# Design review: a nanobody against a DUF3781 protein

The starting design is a 124-residue nanobody (VHH) modelled against a largely helical face of a DUF3781 domain-containing protein from Lactobacillales.

Target sequence: MEKNTIIEKVCYTDLVFERVNKKLSKTMTQNEIKFLVLATLNDNRSQFEKIGKNYYVSNMPKGIKLVINSSTYRLITVDKI

Starting design: QVQLVESGGGLVQPGGSLRLSCAASGFDLDQYAPNWVRQPPGKGLEWVSGILPGGRIRVYADSVEGRFTIIRDNDKKMVYLQMTSLKTEDTAVYYCAKDFVVPTNDNEVVAKHEGQGTQVTVSS

Computed backbone of the complex, before any changes:
């Protein structure tokens, strides 16, 4: 299942943490953001979709969507939904 | 009804150890990613650790990594926080939270607790 591969390989640039906090209007630490991403990926309520070069992972109960590059597994952004 | 009851706190000296317990009821713990958060005296809530469903993936705040271990026991509906090498700055009320969510209110923390917590005091 691609979910398990994404969980194992997801990675972060230093700049993405500030972007996530800005997008979500929060002041989370890097490790809080990493946990949010991993918890979202592992949540059975998440919906996964690959569009172009990206995985889109939407989770209505957590109120967010993850965007992850499907080749490098870098977290691109987290958006409110 | 969802309930999370924390226990196991106490007074310890620096360098000491404690194991906190969180008894969960009213929901299927197997499906969630529980967390520990803490509130030091006169400060806001601080996230400490979380553990994914399945129990293999754990994440810690930098300040506790290497000293604290989060543990889940789905059969007993328990979450634990094993604390070692305690420091005075670990003094806080510790709470467990059912999951990690992004609240709509900009002022709310992402791991919202529901219990009354358990006090840990680290002092000479």

All structures and effects on binding described here come from computational prediction, not laboratory measurement. Residues are numbered sequentially along each chain, not by an antibody scheme.

The binder's A33, N35, W47, L52, V59 and F100 gather around target F35, while binder Y60 and D62 hydrogen-bond to target N31. In the binder's long CDR3 loop, D99 forms salt bridges with target R45 and K62, V102 pairs backbone to backbone with that same K62, and N105, D106 and E108 bond through their backbones to target K26.

## The F35 helix and the binder surface around it

Trial 1 combines P53H and G54N. One would expect this variant to bind more tightly than the starting design. Where proline only grazed target N42, histidine hydrogen-bonds to it and rests against target A39, N42 and D43. Binder N54 adds a light touch on N42. Polar side chains plausibly suit this polar end of the helix, though neither substitution is tested alone. Both enter the working design.

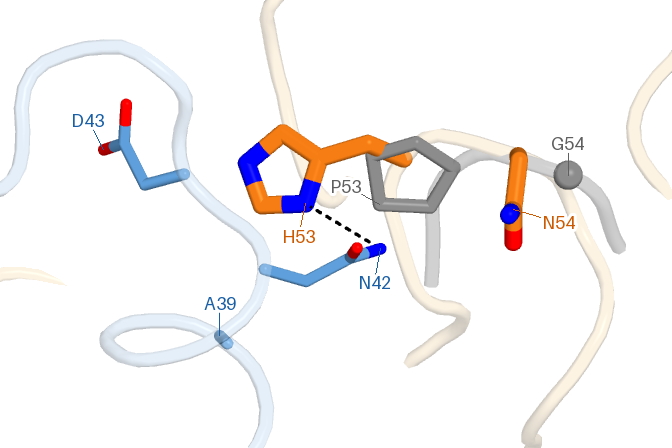
P53H and G54N beside target A39, N42 and D43, with old side chains in gray, new ones in orange and target residues in blue. These views use one predicted model apiece and draw its polar contacts as dashes; the text goes by what most predictions agree on, which may be fewer bonds.

When it comes to G50A with P103L, in trial 2, predicted binding gets far worse. Alanine presses on target F35, which glycine hardly reached, and leucine gives up proline's slight contact with target K26. Packing on target N31, L36 and D43 also thins. Crowding at F35 is one possible cause, but either substitution could be responsible.

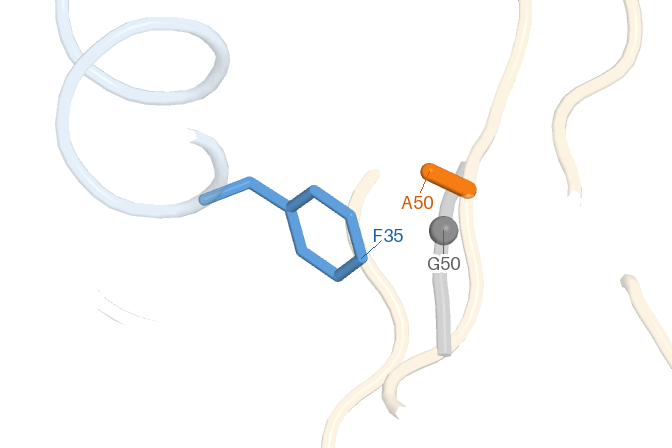
G50A beside target F35.

Introduced together in trial 3, H53Y and V109P are a predicted setback. Tyrosine keeps histidine's packing and adds hydrogen bonds to target D43, K62 and the backbone of A39. Binder position 109 has no lasting contact before or after. The contacts do not explain the loss, although proline may restrict the CDR3 backbone unfavorably.

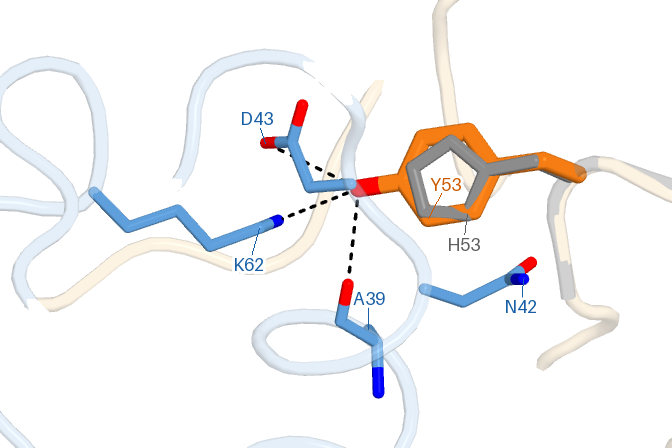
H53Y among target A39, N42, D43 and K62.

Trial 4 pairs N35W with R56E, and one would expect much weaker binding than with the working design. Binder N35 lay against target F35, while R56 had no steady partner. The variant cannot be placed reliably on the target, so a clash from the bulky tryptophan is only a guess.

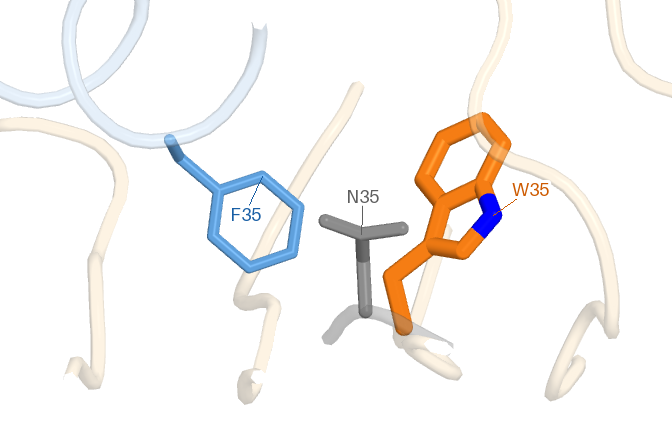
The binder's N35W beside target F35.

With D30S, in trial 5, predicted binding stays about where it was. Neither aspartate nor serine holds a contact with the target, and the working design keeps D30.

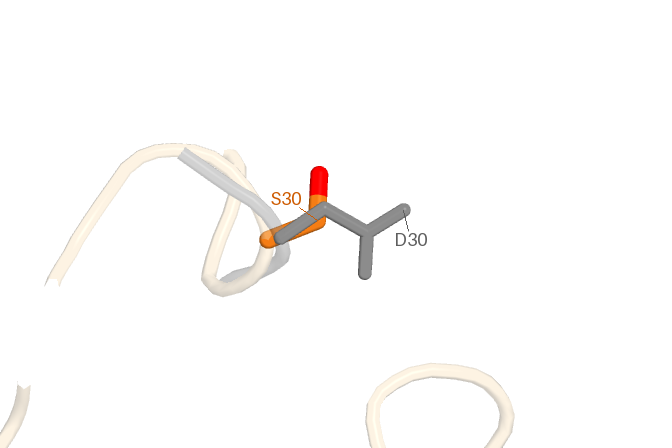
D30S, with no target residue close enough to draw.

In trial 6, N35L is a setback for modelled binding. Asparagine sat against target F35, whereas leucine only brushes it. Greater hydrophobicity is evidently not enough here, perhaps because leucine fits less well than the flat amide.

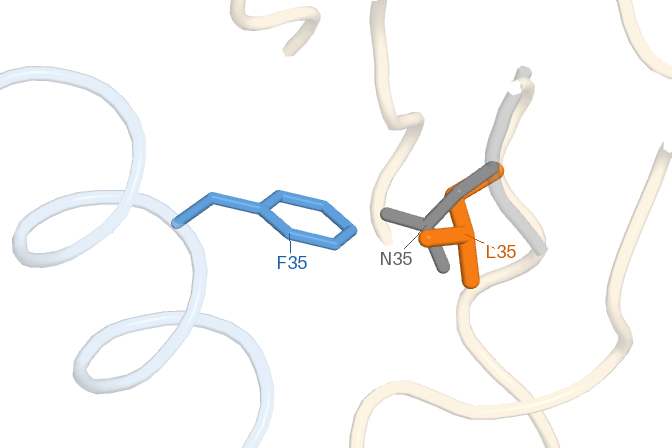
The binder's N35L beside target F35.

Trial 7 makes G50Q, which one would expect to bind far more weakly. Glycine lay just within reach of target F35, and with glutamine no dependable binding arrangement emerges. Together with the alanine variant, this suggests that there is little room for a side chain at binder position 50.

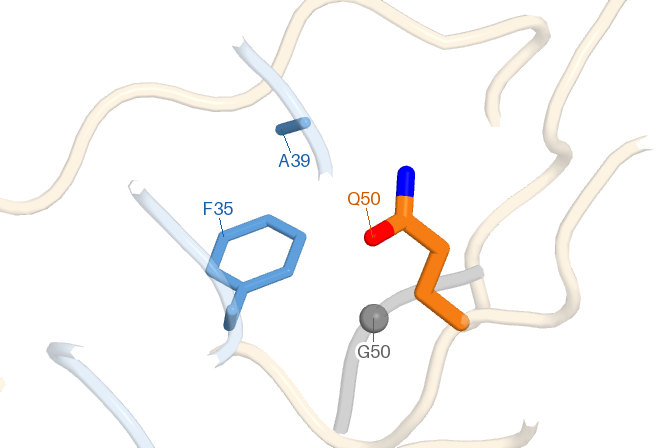
G50Q near target F35 and A39.

As for L52G, in trial 8, predicted binding gets better. Leucine lay across target F35, L38, A39 and N42, while glycine merely skims F35 and N42. Its neighbors rearrange: binder H53 moves its hydrogen bond to the backbone of target N42, binder N54 gains a bond to N42, and binder R56 gains one to target N4. Binder N35 and H53 lose their packing on target F35 and D43, respectively. Removing the leucine may let this loop, CDR2, settle more favorably. L52G joins P53H and G54N in the working design.

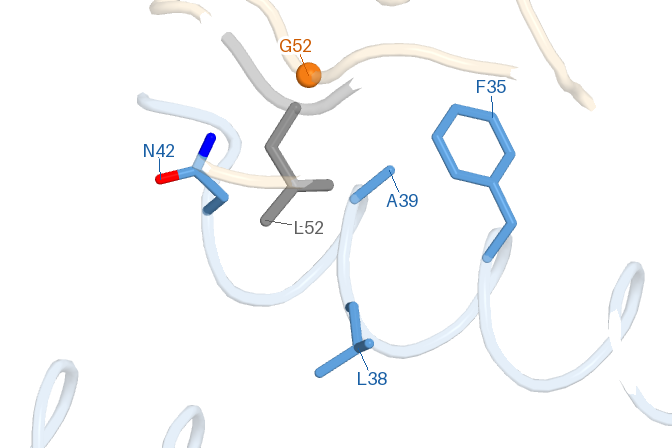
L52G facing target F35, L38, A39 and N42.

## The K26 loop, N42 and the hydrophobic center

Introduced in trial 9, P103G and E108G are together a predicted step back. Position 103 loses its faint contacts with target K26 and K80, and position 108 loses its backbone hydrogen bond to K26. The salt bridge from binder D99 to target R45 also goes, along with packing on target R45 and K62. Two glycines may leave CDR3 too flexible.

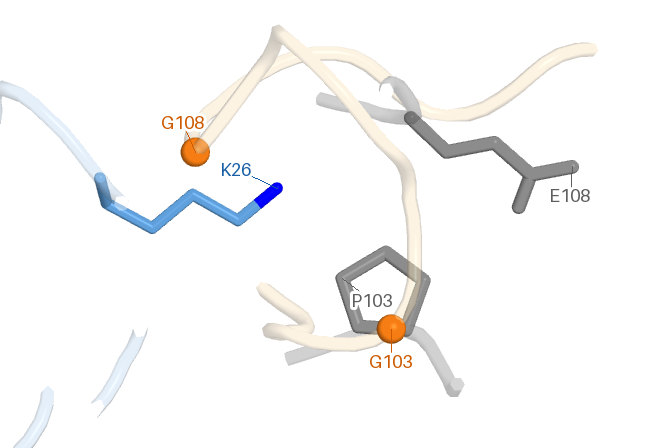
P103G and E108G near target K26.

One would expect the N105S variant of trial 10 to bind more weakly than the working design. Serine makes a backbone hydrogen bond to target K26, which asparagine by now only grazes. Binder V110 gains packing on target M28, while binder R56 leaves target I7. These exchanges do not clearly account for the result.

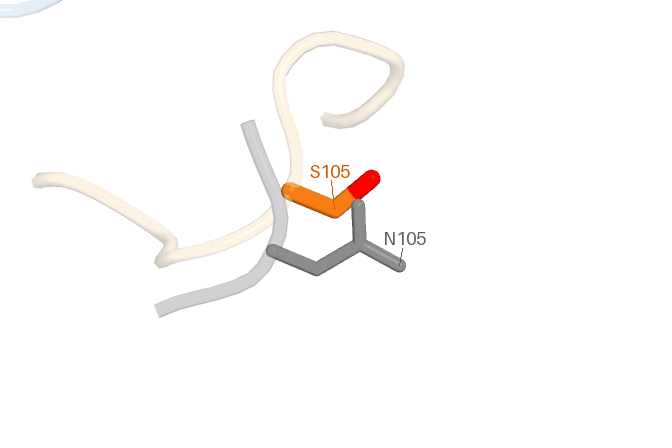
N105S, with no target residue near enough to show.

When it comes to H53D, in trial 11, modelled binding gets much worse. Aspartate still hydrogen-bonds to target N42, but lacks histidine's packing and its bond to that residue's backbone. Binder F100 also loses its backbone bond to target K62. The missing ring may matter, as may a new negative charge near target D43.

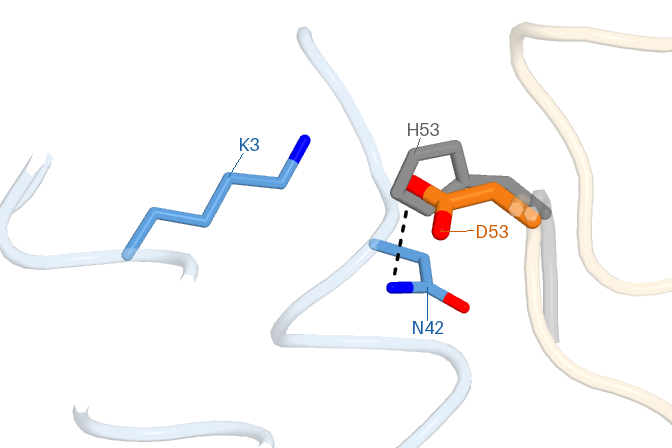
H53D with target K3 and N42, the old binder laid onto the new pose.

Introduced alone in trial 12, F100M is a predicted setback. Methionine still lies against target E32, F35 and L36, but loses phenylalanine's contact with target M28 and the backbone bond to target K62. Binder R56 also lets go of target N4 and I7. A rigid aromatic ring probably fills this site better than a flexible chain.

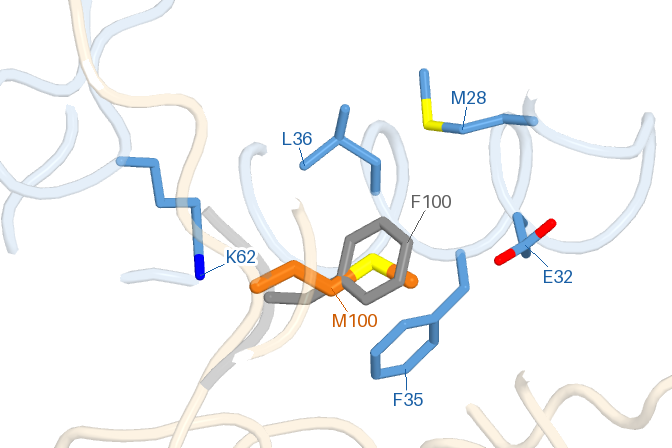
F100M among target M28, E32, F35, L36 and K62.

Trial 13 combines N105R and E108R, and one would expect far weaker binding. R108 trades a backbone bond to target K26 for a salt bridge with target E32, and R105 loses even asparagine's light touch on K26. Added positive charge may be unwelcome in a loop that runs past target K26, K62 and K80, though the two substitutions are not separated.

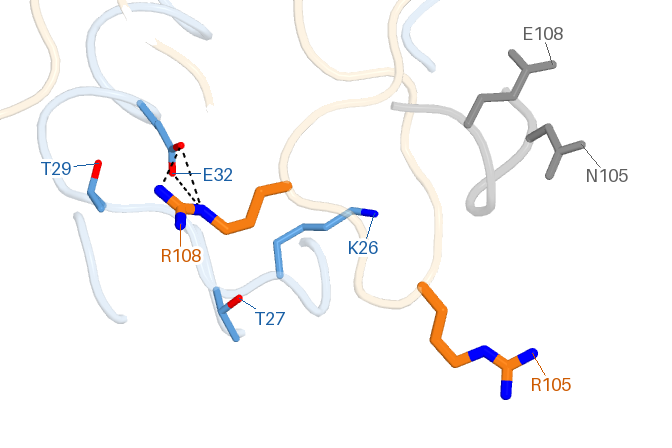
N105R and E108R with target K26, T27, T29 and E32, the old binder laid onto the new pose.

With T104Q, in trial 14, predicted binding is essentially unchanged. Both polar side chains only skim target K80, and the working design retains T104.

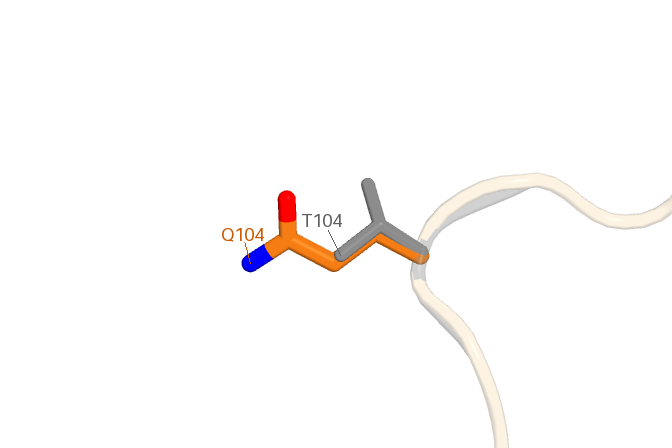
T104Q, with no target residue close enough to draw.

## The polar rim from N42 to R45

Introduced together in trial 15, Q31D and H53S are a large setback for predicted binding. Glutamine lightly touched target D43 and R45, whereas aspartate leans on and hydrogen-bonds to target N44. Serine bonds to target N42 without histidine's packing, and binder R56 loses target N4 and I7. This trial cannot divide the loss between the two substitutions.

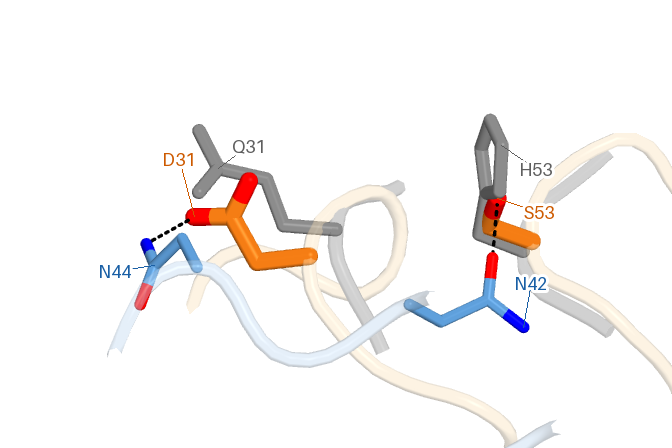
Q31D and H53S with target N42 and N44, the old binder laid onto the new pose.

Trial 16 makes Q31D alone, and one would expect it to bind far more weakly than the working design. The binder shifts, leaving aspartate in slight contact with target N42 and N44. Binder A33 and N35 gain packing, but binder H53 and N54 lose their hydrogen bonds to target N42, and binder Y32 leaves target R45. Repulsion from target D43 could be the cause. Since Q31D suffices for a large loss, the previous trial says little about H53S.

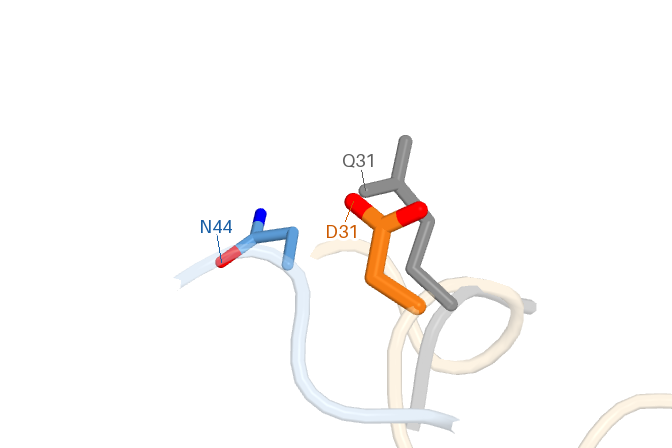
Q31D with target N44, the old binder laid onto the new pose.

## The site around E32 and its flanks

As for F100H with E108W, in trial 17, computed binding gets far worse. Histidine contacts and hydrogen-bonds to target E32, but abandons phenylalanine's other target partners, M28, F35, L36 and K62. Tryptophan rests on target K26 in place of the earlier backbone bond. Lost hydrophobic packing is a likely contributor, though both substitutions may play a part.

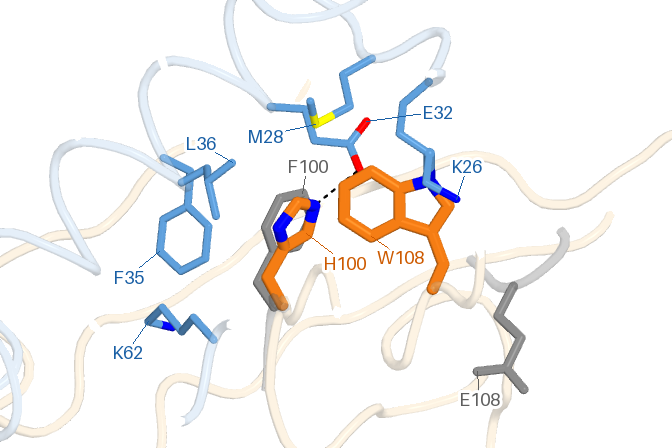
F100H and E108W with target K26, M28, E32, F35, L36 and K62.

In trial 18, G52S and F100Y together are a major predicted setback. Serine hydrogen-bonds to target N42, which glycine scarcely reached. Tyrosine keeps packing on target M28, E32 and L36 and bonds to E32, but loses target F35 and the backbone bond to target K62. As with histidine, a polar ring may be drawn toward E32 and away from F35, but the serine could also be costly.

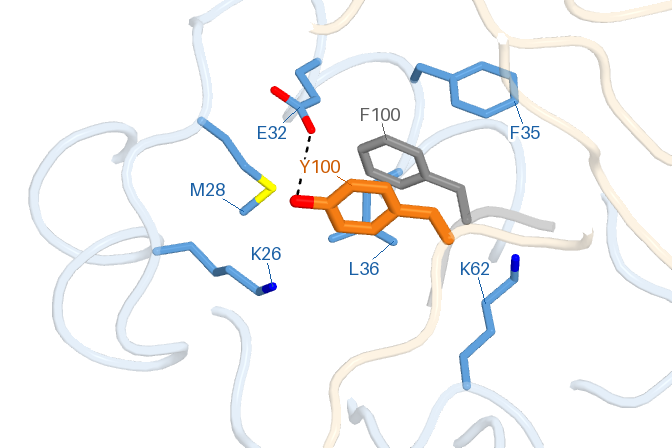
F100Y with target K26, M28, E32, F35, L36 and K62.

## The whole interface

The best design is that of trial 8, carrying L52G, P53H and G54N. It is predicted to bind far better than the starting design, and its interface is modelled with confidence.

Final design: QVQLVESGGGLVQPGGSLRLSCAASGFDLDQYAPNWVRQPPGKGLEWVSGIGHNGRIRVYADSVEGRFTIIRDNDKKMVYLQMTSLKTEDTAVYYCAKDFVVPTNDNEVVAKHEGQGTQVTVSS

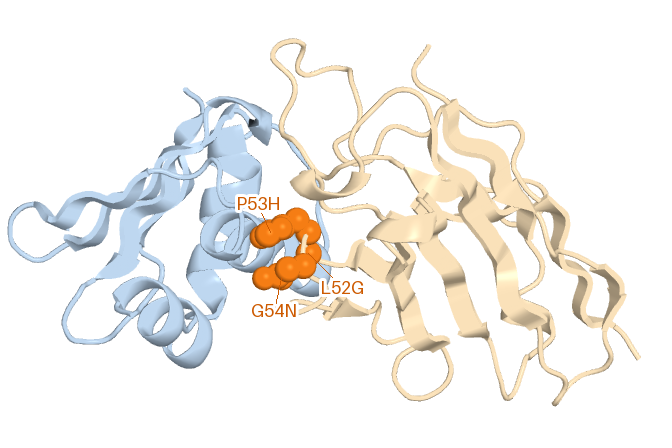
The final complex, with the target in pale blue, the binder in pale orange and the substitutions L52G, P53H and G54N as orange spheres.

The predictions favor a binder that surrounds target F35 with nonpolar side chains, here A33, W47, I57, V59 and F100, and holds target N31 through Y60 and D62. Phenylalanine is the preferred residue among those tried at binder position 100. Nearby, the binder does best with glycine at 50 and 52 and asparagine at 35.

At the polar rim, the predictions favor binder H53 and N54 against target N42 and a neutral glutamine at binder position 31, with R56 reaching target N4 and I7. CDR3 is best left as it starts: acidic D99 pairs with target R45 and K62, acidic D106 with target K80, and nonpolar V102 meets target L24 and I64, while the loop's backbone bonds to target K26 and K62.

The predictions disfavor aspartate at binder position 31 or 53 and extra bulk at 35 or 50. On the weaker evidence of paired substitutions, they also disfavor polar rings at 100 and added glycines or arginines in CDR3. A new hydrogen bond or salt bridge is a poor guide by itself, since several variants gain one and are still predicted to bind more weakly.